The starting design was a 71-residue minibinder that lay with its first and third helices against a DUF1285 domain-containing protein from Falsirhodobacter.

Target sequence: MPKTDDAQNAVRGLIRTSGPAPVHLWDPPFCGMIDMRIDREGVWHHEGRPITRPALVQLFSNILKREGEGYVLVTPVEKVGITVEDVPFVVIDAHVAGAGIDLITQVGDRVPLTGLRMAGDVPYAPIRGGMEGRIDRKTFYRLVDLAVEEDGRIGLRTDRFIPIGPAAA

Starting design: MTKKEDALRLFRLMVRYMEWLSKGNPDIAKRFEKDAEEFLEYLKDDSGDTEDFFEKLEEFFEKFLDILRRR

Computed backbone of the complex, before any changes:
Amino acid sequence: MPKTDDAQNAVRGLIRTSGPAPVHLWDPPFCGMIDMRIDREGVWHHEGRPITRPALVQLFSNILKREGEGYVLVTPVEKVGITVEDVPFVVIDAHVAGAGIDLITQVGDRVPLTGLRMAGDVPYAPIRGGMEGRIDRKTFYRLVDLAVEEDGRIGLRTDRFIPIGPAAA
Amino acid sequence: MTKKEDALRLFRLMVRYMEWLSKGNPDIAKRFEKDAEEFLEYLKDDSGDTEDFFEKLEEFFEKFLDILRRR
Repeated sequence: MPKTDDAQNAVRGLIRTSGPAPVHLWDPPFCGMIDMRIDREGVWHHEGRPITRPALVQLFSNILKREGEGYVLVTPVEKVGITVEDVPFVVIDAHVAGAGIDLITQVGDRVPLTGLRMAGDVPYAPIRGGMEGRIDRKTFYRLVDLAVEEDGRIGLRTDRFIPIGPAAA
Repeated sequence: MTKKEDALRLFRLMVRYMEWLSKGNPDIAKRFEKDAEEFLEYLKDDSGDTEDFFEKLEEFFEKFLDILRRR
């Protein structure tokens, strides 16, 4: 195998096991916007129509990158802007994995739960590359069922305490 | 930008990603480049049923990904 950077080795693993590209290694020219939109439910639309092929959506999501308050699809040679109405991921399931919790996104990511941001009653979690996922209602109720009380707070205990909110005062 | 131009731009973007995926395999990368240029010309000449655009994309890219997975 020819000597290459870490990105090439990751690529061979990604092809066989599926997964995100190393988008933070790429800093190409911005080539404008395309008519692609991720809606509040995590559905990808192109030219106003939902993309109904999950493998293709997963493929697009592998090159998604957050830049500031916006989002791009990026390759080593160009990037194009897309529209994201809220956050690009929706967490549709969660599983206890050893001492931790794994989140599953609508595009097939499986990532450890590392924190939680509550915006009012709406829970968001980090997914990858500085991007967040909104945890859907059924998944959040299941996570709350796992919560414990520590020092006056309700939260999830993994290798750390991830607070959800105050215990009833 | 017209719907066709936007769709062709998305195709070209994904071709660049696939080229990156294949750069450790120069014979595969060269064949992909040729096939992508031919497919691009096919898409330009298509009278433009946009409902089947993503089906055509999926078929093209899945064929290529199958080749890469076998390596």

All structures were predicted by computer, and every outcome was calculated from the modelled interface, not measured.

On the binder's first helix, Leu10, Leu13, Met14, Tyr17 and Met18 covered a nonpolar surface that included target Met36, Leu59, Phe60, Ile63 and Leu73. At one end, binder Asp6 and Arg9 hydrogen-bonded to the backbone of a target loop. At the other, binder Trp20 rested against target Pro22, Trp26 and Pro76. From the third helix, Phe54 met target His46, Ile51, Leu56 and Phe60, while binder Glu58 formed a salt bridge with target Arg53.

The edit E58D left the ranking about where it was. Aspartate is one carbon shorter than glutamate but has the same charge, and it kept both the packing and the salt bridge with target Arg53. The starting design was retained.

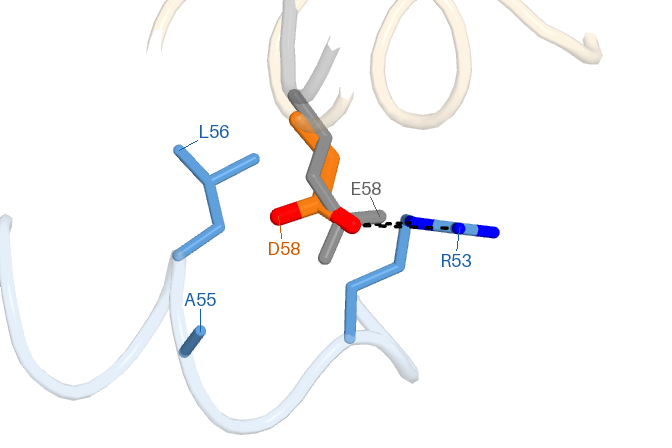
E58D beside target Arg53, Ala55 and Leu56, with the old side chain in gray, the new one in orange and target residues in blue. Here and below, any dashes link polar atoms that lie close in one sampled model; only those that persist from model to model count as bonds in the text.

M14I was a predicted loss. Methionine had reached target Leu59, Phe60 and Ile63, whereas isoleucine missed Ile63, and binder Met18 and Leu65 came away from target Leu59. A shorter, branched side chain may have fitted this helical surface less easily than flexible methionine.

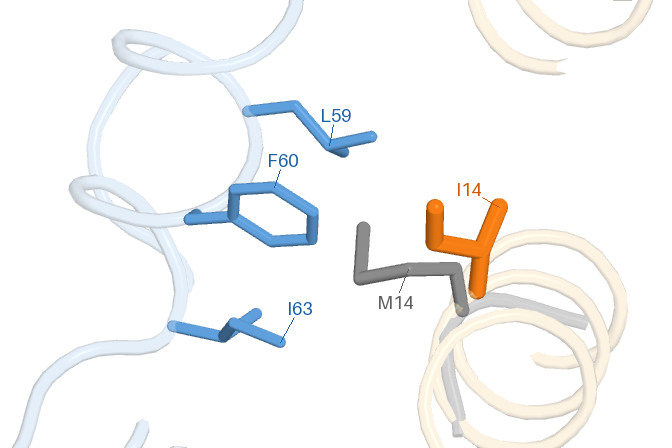
M14I with target Leu59, Phe60 and Ile63.

With E62L, the design ranked higher. Glutamate at this third-helix position had only grazed target Ala55, while leucine settled against it, and binder Glu58 gained contact with target Leu56. Alanine's methyl group offers nothing to a charge, so a nonpolar neighbor probably suited it better. This became the best design so far, and E62L was carried forward.

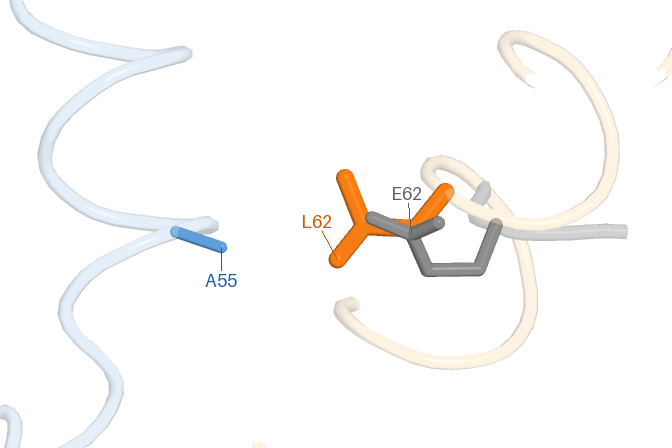
E62L next to target Ala55.

Adding F61Y gave a design predicted to bind worse. Phenylalanine had contacted target Leu59, and tyrosine extended to Ala55 and Leu56 on the same target helix. However, binder Met14 lost target Phe60, and binder Asp6 lost its hydrogen bond to target His46. The added hydroxyl may have been awkward among nonpolar side chains.

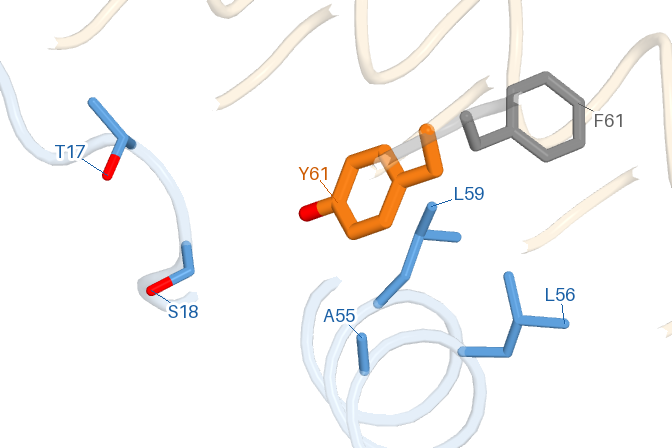
F61Y among target Thr17, Ser18, Ala55, Leu56 and Leu59.

E58D, now made alongside Leu62, ranked lower than the best design so far. The salt bridge to target Arg53 survived, but aspartate did not reach target Leu56. Glutamate had gained that contact only after E62L, which could explain why the same shortening had earlier been harmless.

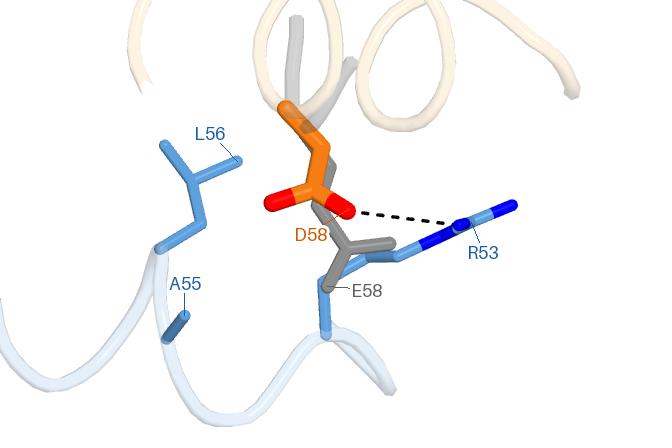
E58D with target Arg53, Ala55 and Leu56.

M14N brought a predicted loss. Asparagine stayed on target Phe60 but gave up target Leu59. Its short, polar amide was probably a poor substitute for methionine on a surface with little to satisfy its hydrogen-bonding groups.

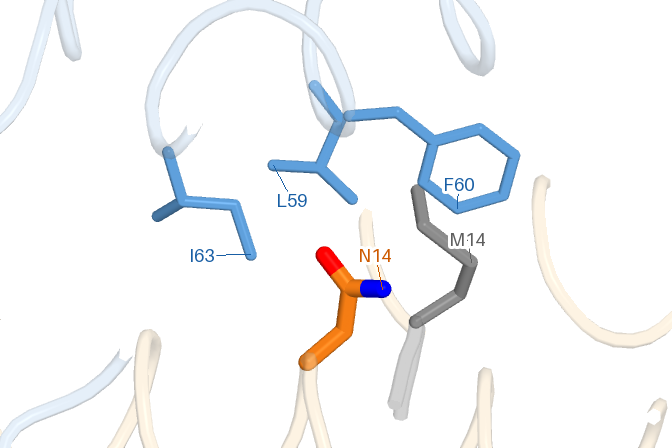
M14N facing target Leu59, Phe60 and Ile63.

D6Q/L10I/R71N made no appreciable difference to the ranking. Binder Gln6 kept the hydrogen bond to the backbone of target Asp35 and removed a negative charge near target Glu47, but lost the bond to target His46. Binder Ile10 added packing against that histidine, and binder Asn71 lost a marginal contact with target Arg12. Gains and losses may have cancelled, and the edits were not kept.

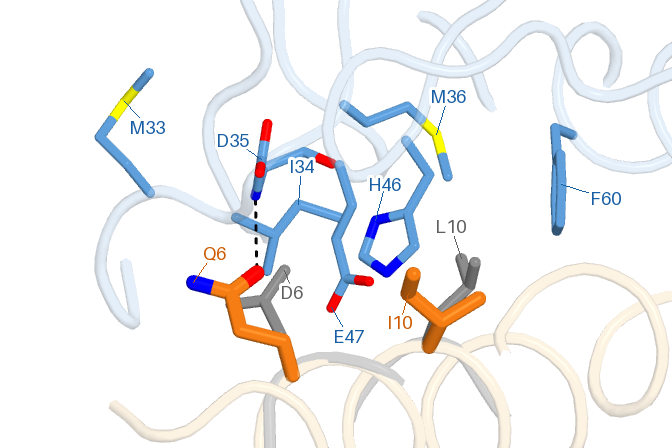
D6Q and L10I near target Ile34, Asp35, Met36, His46, Glu47 and Phe60.

The L21Q design ranked about level with the best so far. Leucine had rested on target Thr17, which glutamine only brushed, suggesting that this contact contributed little. Leucine was retained.

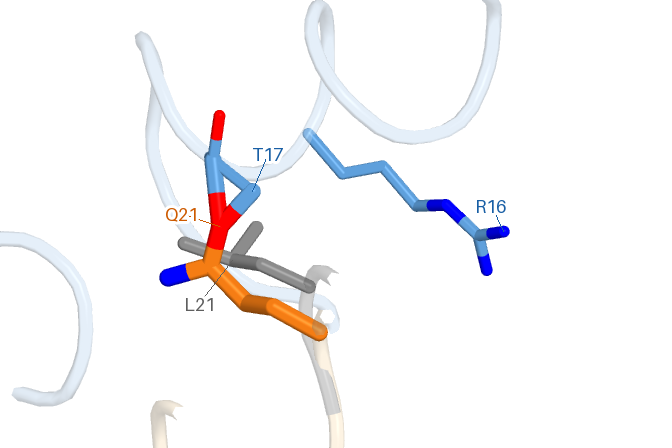
L21Q beside target Arg16 and Thr17.

D6E/E58V/R69H produced a large predicted loss. Binder Val58 still lay against target Arg53 and Leu56 but could form no salt bridge. Binder Glu6 lost the hydrogen bond to target His46 while keeping a like charge near target Glu47, and binder His69 made no lasting contact. The missing salt bridge was a plausible cause, though its share could not be separated from the rest.

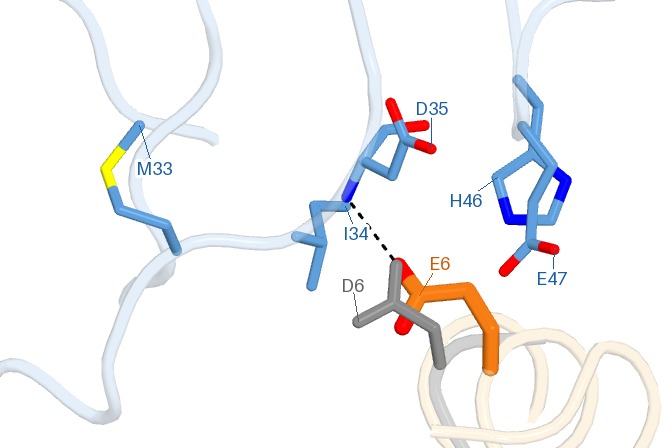
D6E with target Ile34, Asp35, His46 and Glu47.

The design carrying L62K/L65M/L68A ranked far lower. Binder Lys62 abandoned target Ala55, and binder Met65 met target Ala10, Val11 and Leu14 instead of Leu59. Binder Ala68 lost faint contacts with target Val11 and Arg12. Together, the edits seemed to weaken the third helix's nonpolar hold on the target helix bearing Ala55 and Leu59.

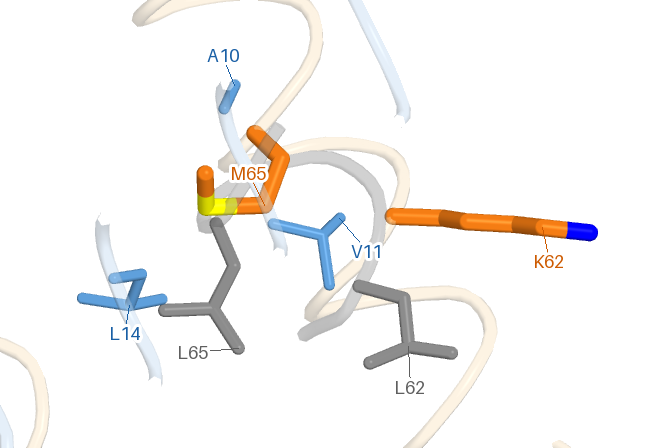
L65M and L62K with target Ala10, Val11 and Leu14, the old binder superimposed on the new pose.

E51D/E58D/R70Y was predicted to bind far worse. Binder Asp51 gained a salt bridge with target Arg49, and binder Tyr70 just reached target Val11, while binder Asp58 again lost target Leu56. E58D alone had already been unfavorable on this background, but the contacts did not explain the larger drop.

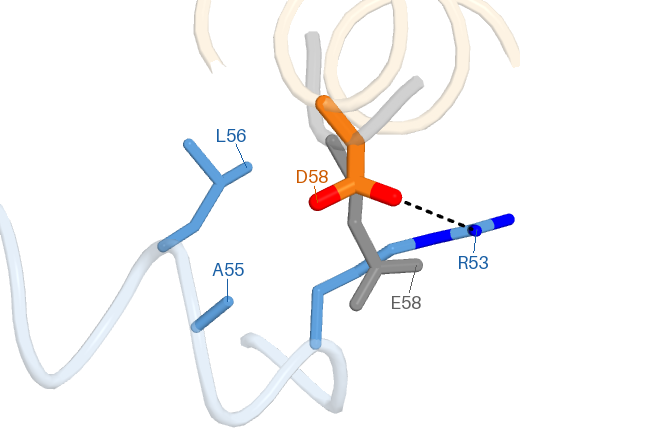
E58D near target Arg53, Ala55 and Leu56.

L57E lowered the ranking. Leucine had only skimmed target Leu56, yet with glutamate, which found no stable partner, the binder shifted and its Glu55 lost a salt bridge to target Arg53. A charge beside this nonpolar patch may have been enough to disturb the pose.

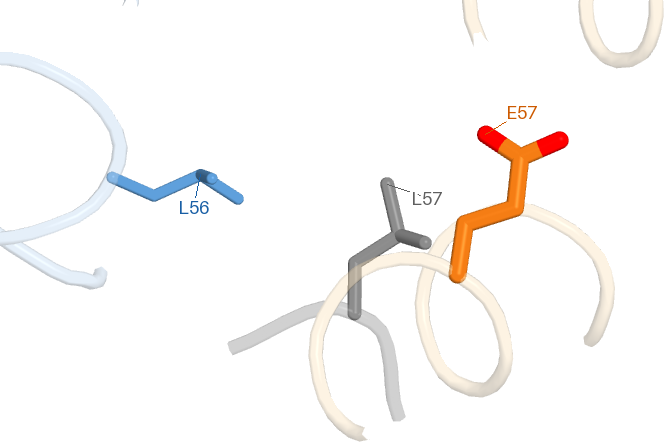
L57E next to target Leu56.

For N25M/E58D/R70N, the result was a predicted loss. Binder Met25, in a loop, made only glancing contact with target Leu14, and binder Asn70 had no consistent partner. Binder Asp58 kept target Arg53 but lost target Leu56, as it had when introduced alone, so that edit could account for the outcome.

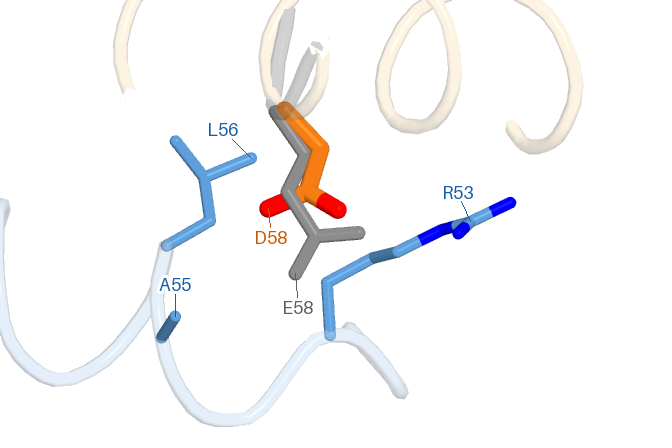
E58D alongside target Arg53, Ala55 and Leu56.

M14S/L65Q/R71K ranked lower. Binder Ser14 held target Leu59 but not Phe60, binder Gln65 left target Leu59, and binder Lys71 made no lasting contact. Farther away, binder Asp6 lost its hydrogen bonds to the target. Placing polar side chains over the nonpolar patch probably hurt, although no single edit was isolated.

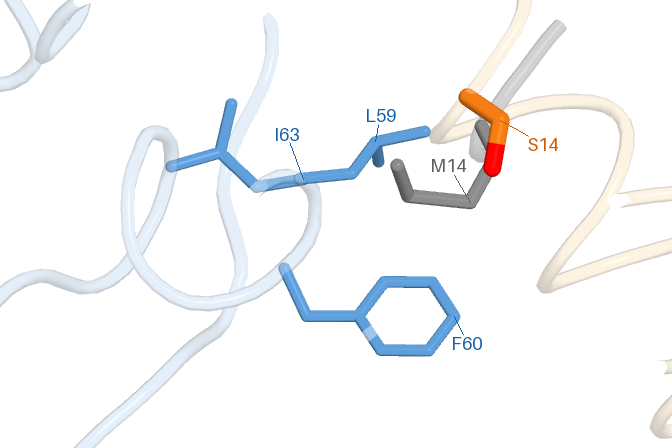
M14S with target Leu59, Phe60 and Ile63.

The single edit M18Q caused a large predicted loss. Methionine had leaned on target Leu59, whereas glutamine, similar in length but polar, made no stable contact. Binder Tyr17 also lost target Ala21, and binder Glu55 lost its salt bridge to target Arg53. Nonpolar character appeared to matter here, perhaps partly by steadying the surrounding interface.

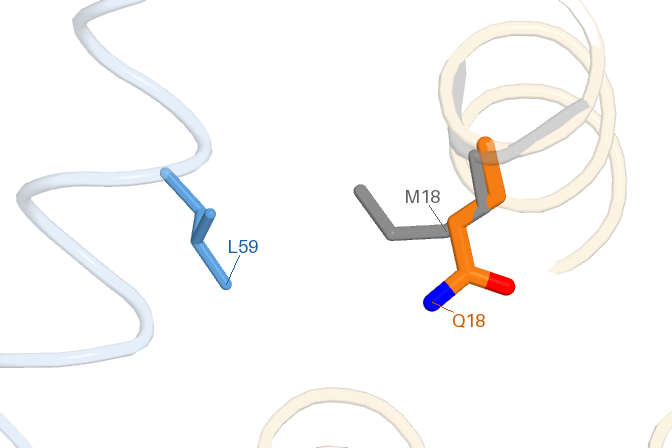
M18Q beside target Leu59.

With M14V, the design was predicted to bind worse. Valine still touched target Leu59 and Phe60, but the pose moved, binder Asp6 lost its hydrogen bonds, and binder Leu13 left target Thr75. The shorter side chain may have kept its partners only by displacing the rest of the helix.

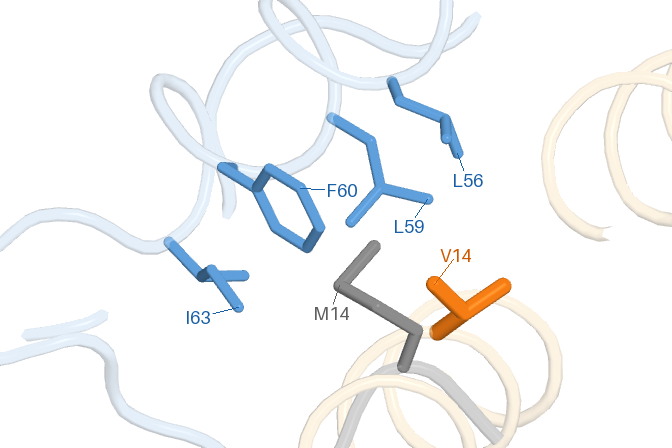
M14V among target Leu56, Leu59, Phe60 and Ile63.

R70L was essentially neutral in the ranking. Arginine had made no steady contact, while leucine lay against target Ser18 and hydrogen-bonded to it through the backbone. These additions near the binder's end brought no evident benefit, and the edit was dropped.

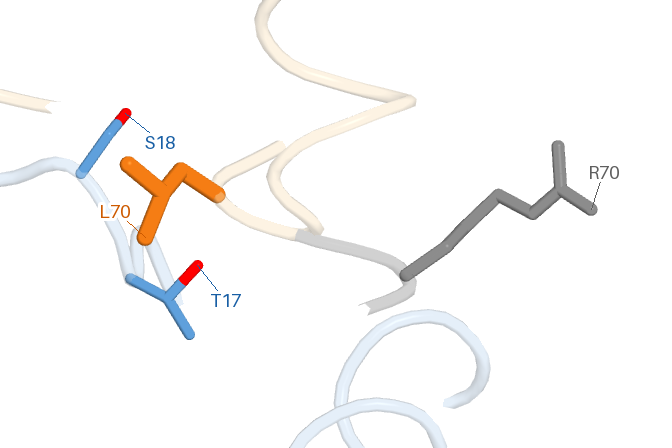
R70L with target Thr17 and Ser18, the old binder superimposed on the new pose.

D6Q/F54L/L57M gave a predicted gain. Binder Leu54 kept target Ile51 and Leu56 but released His46 and Phe60, while the longer binder Met57 reached both Leu56 and Phe60 on the target. Binder Gln6 preserved the backbone bond to target Asp35 and shed the like charge near target Glu47, which now hydrogen-bonded to binder Thr50. Since D6Q had appeared in a neutral combination, the third-helix repacking may have mattered, but none of these edits was tested alone. All three were carried forward in the new best design so far.

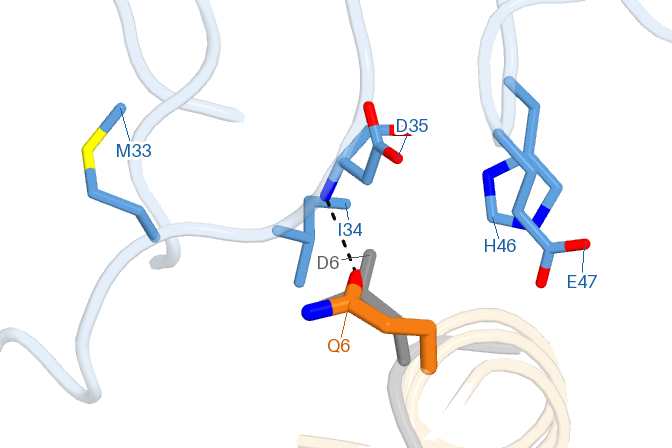
D6Q near target Ile34, Asp35, His46 and Glu47.

On that background, A7G/E51A/L68M ranked about the same. Binder Ala51 gave up a salt bridge with target Arg53, binder Gly7 remained marginal to target His46, and binder Met68 made no steady contact. The lost bridge was perhaps redundant, since binder Glu55 and Glu58 paired with the same arginine. These edits were not kept.

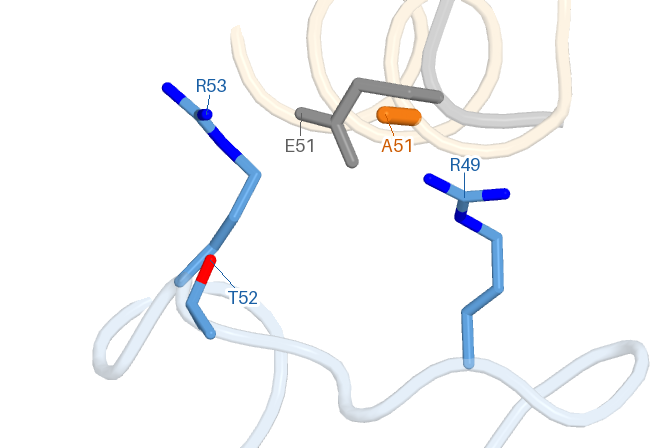
E51A with target Arg49, Thr52 and Arg53.

The overall best design carried D6Q/F54L/L57M/E62L. It ranked far higher than the start, and its interface was predicted with confidence.

Final design: MTKKEQALRLFRLMVRYMEWLSKGNPDIAKRFEKDAEEFLEYLKDDSGDTEDFLEKMEEFFLKFLDILRRR

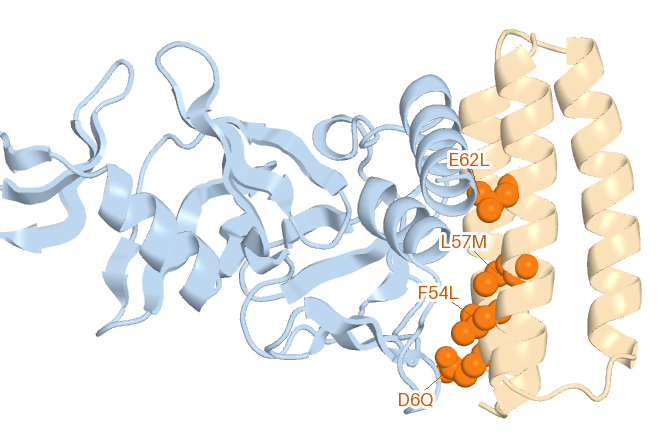
The final complex, with the target in pale blue, the binder in pale orange and side chains that differ from the start as orange spheres.

The predictions favored a binder that covered target Ala55, Leu56, Leu59 and Phe60 with nonpolar side chains. On the binder's first helix, that meant methionine at 14, where every shorter replacement ranked lower, and methionine over glutamine at 18, although Met18 was not among the final direct contacts. On the third helix it meant leucine at 62, with Leu54 and Met57 favored as a set with Gln6. Phenylalanine was preferred to tyrosine at binder position 61, and binder Leu65 was replaced only in combinations that ranked lower. Binder Leu10, Leu13, Tyr17 and Trp20 supplied further packing, though none was tested alone.

Around this patch, the favored design hydrogen-bonded to the target's loop backbone through binder Gln6 and Arg9, and kept glutamate at binder position 58, charged for target Arg53 and long enough to reach target Leu56. The predictions argued against shortening that glutamate once Leu62 was present, and against polar or charged side chains at binder positions 14, 18, 57 and 62. Contacts with target Thr17 and Ser18 came and went with little predicted effect.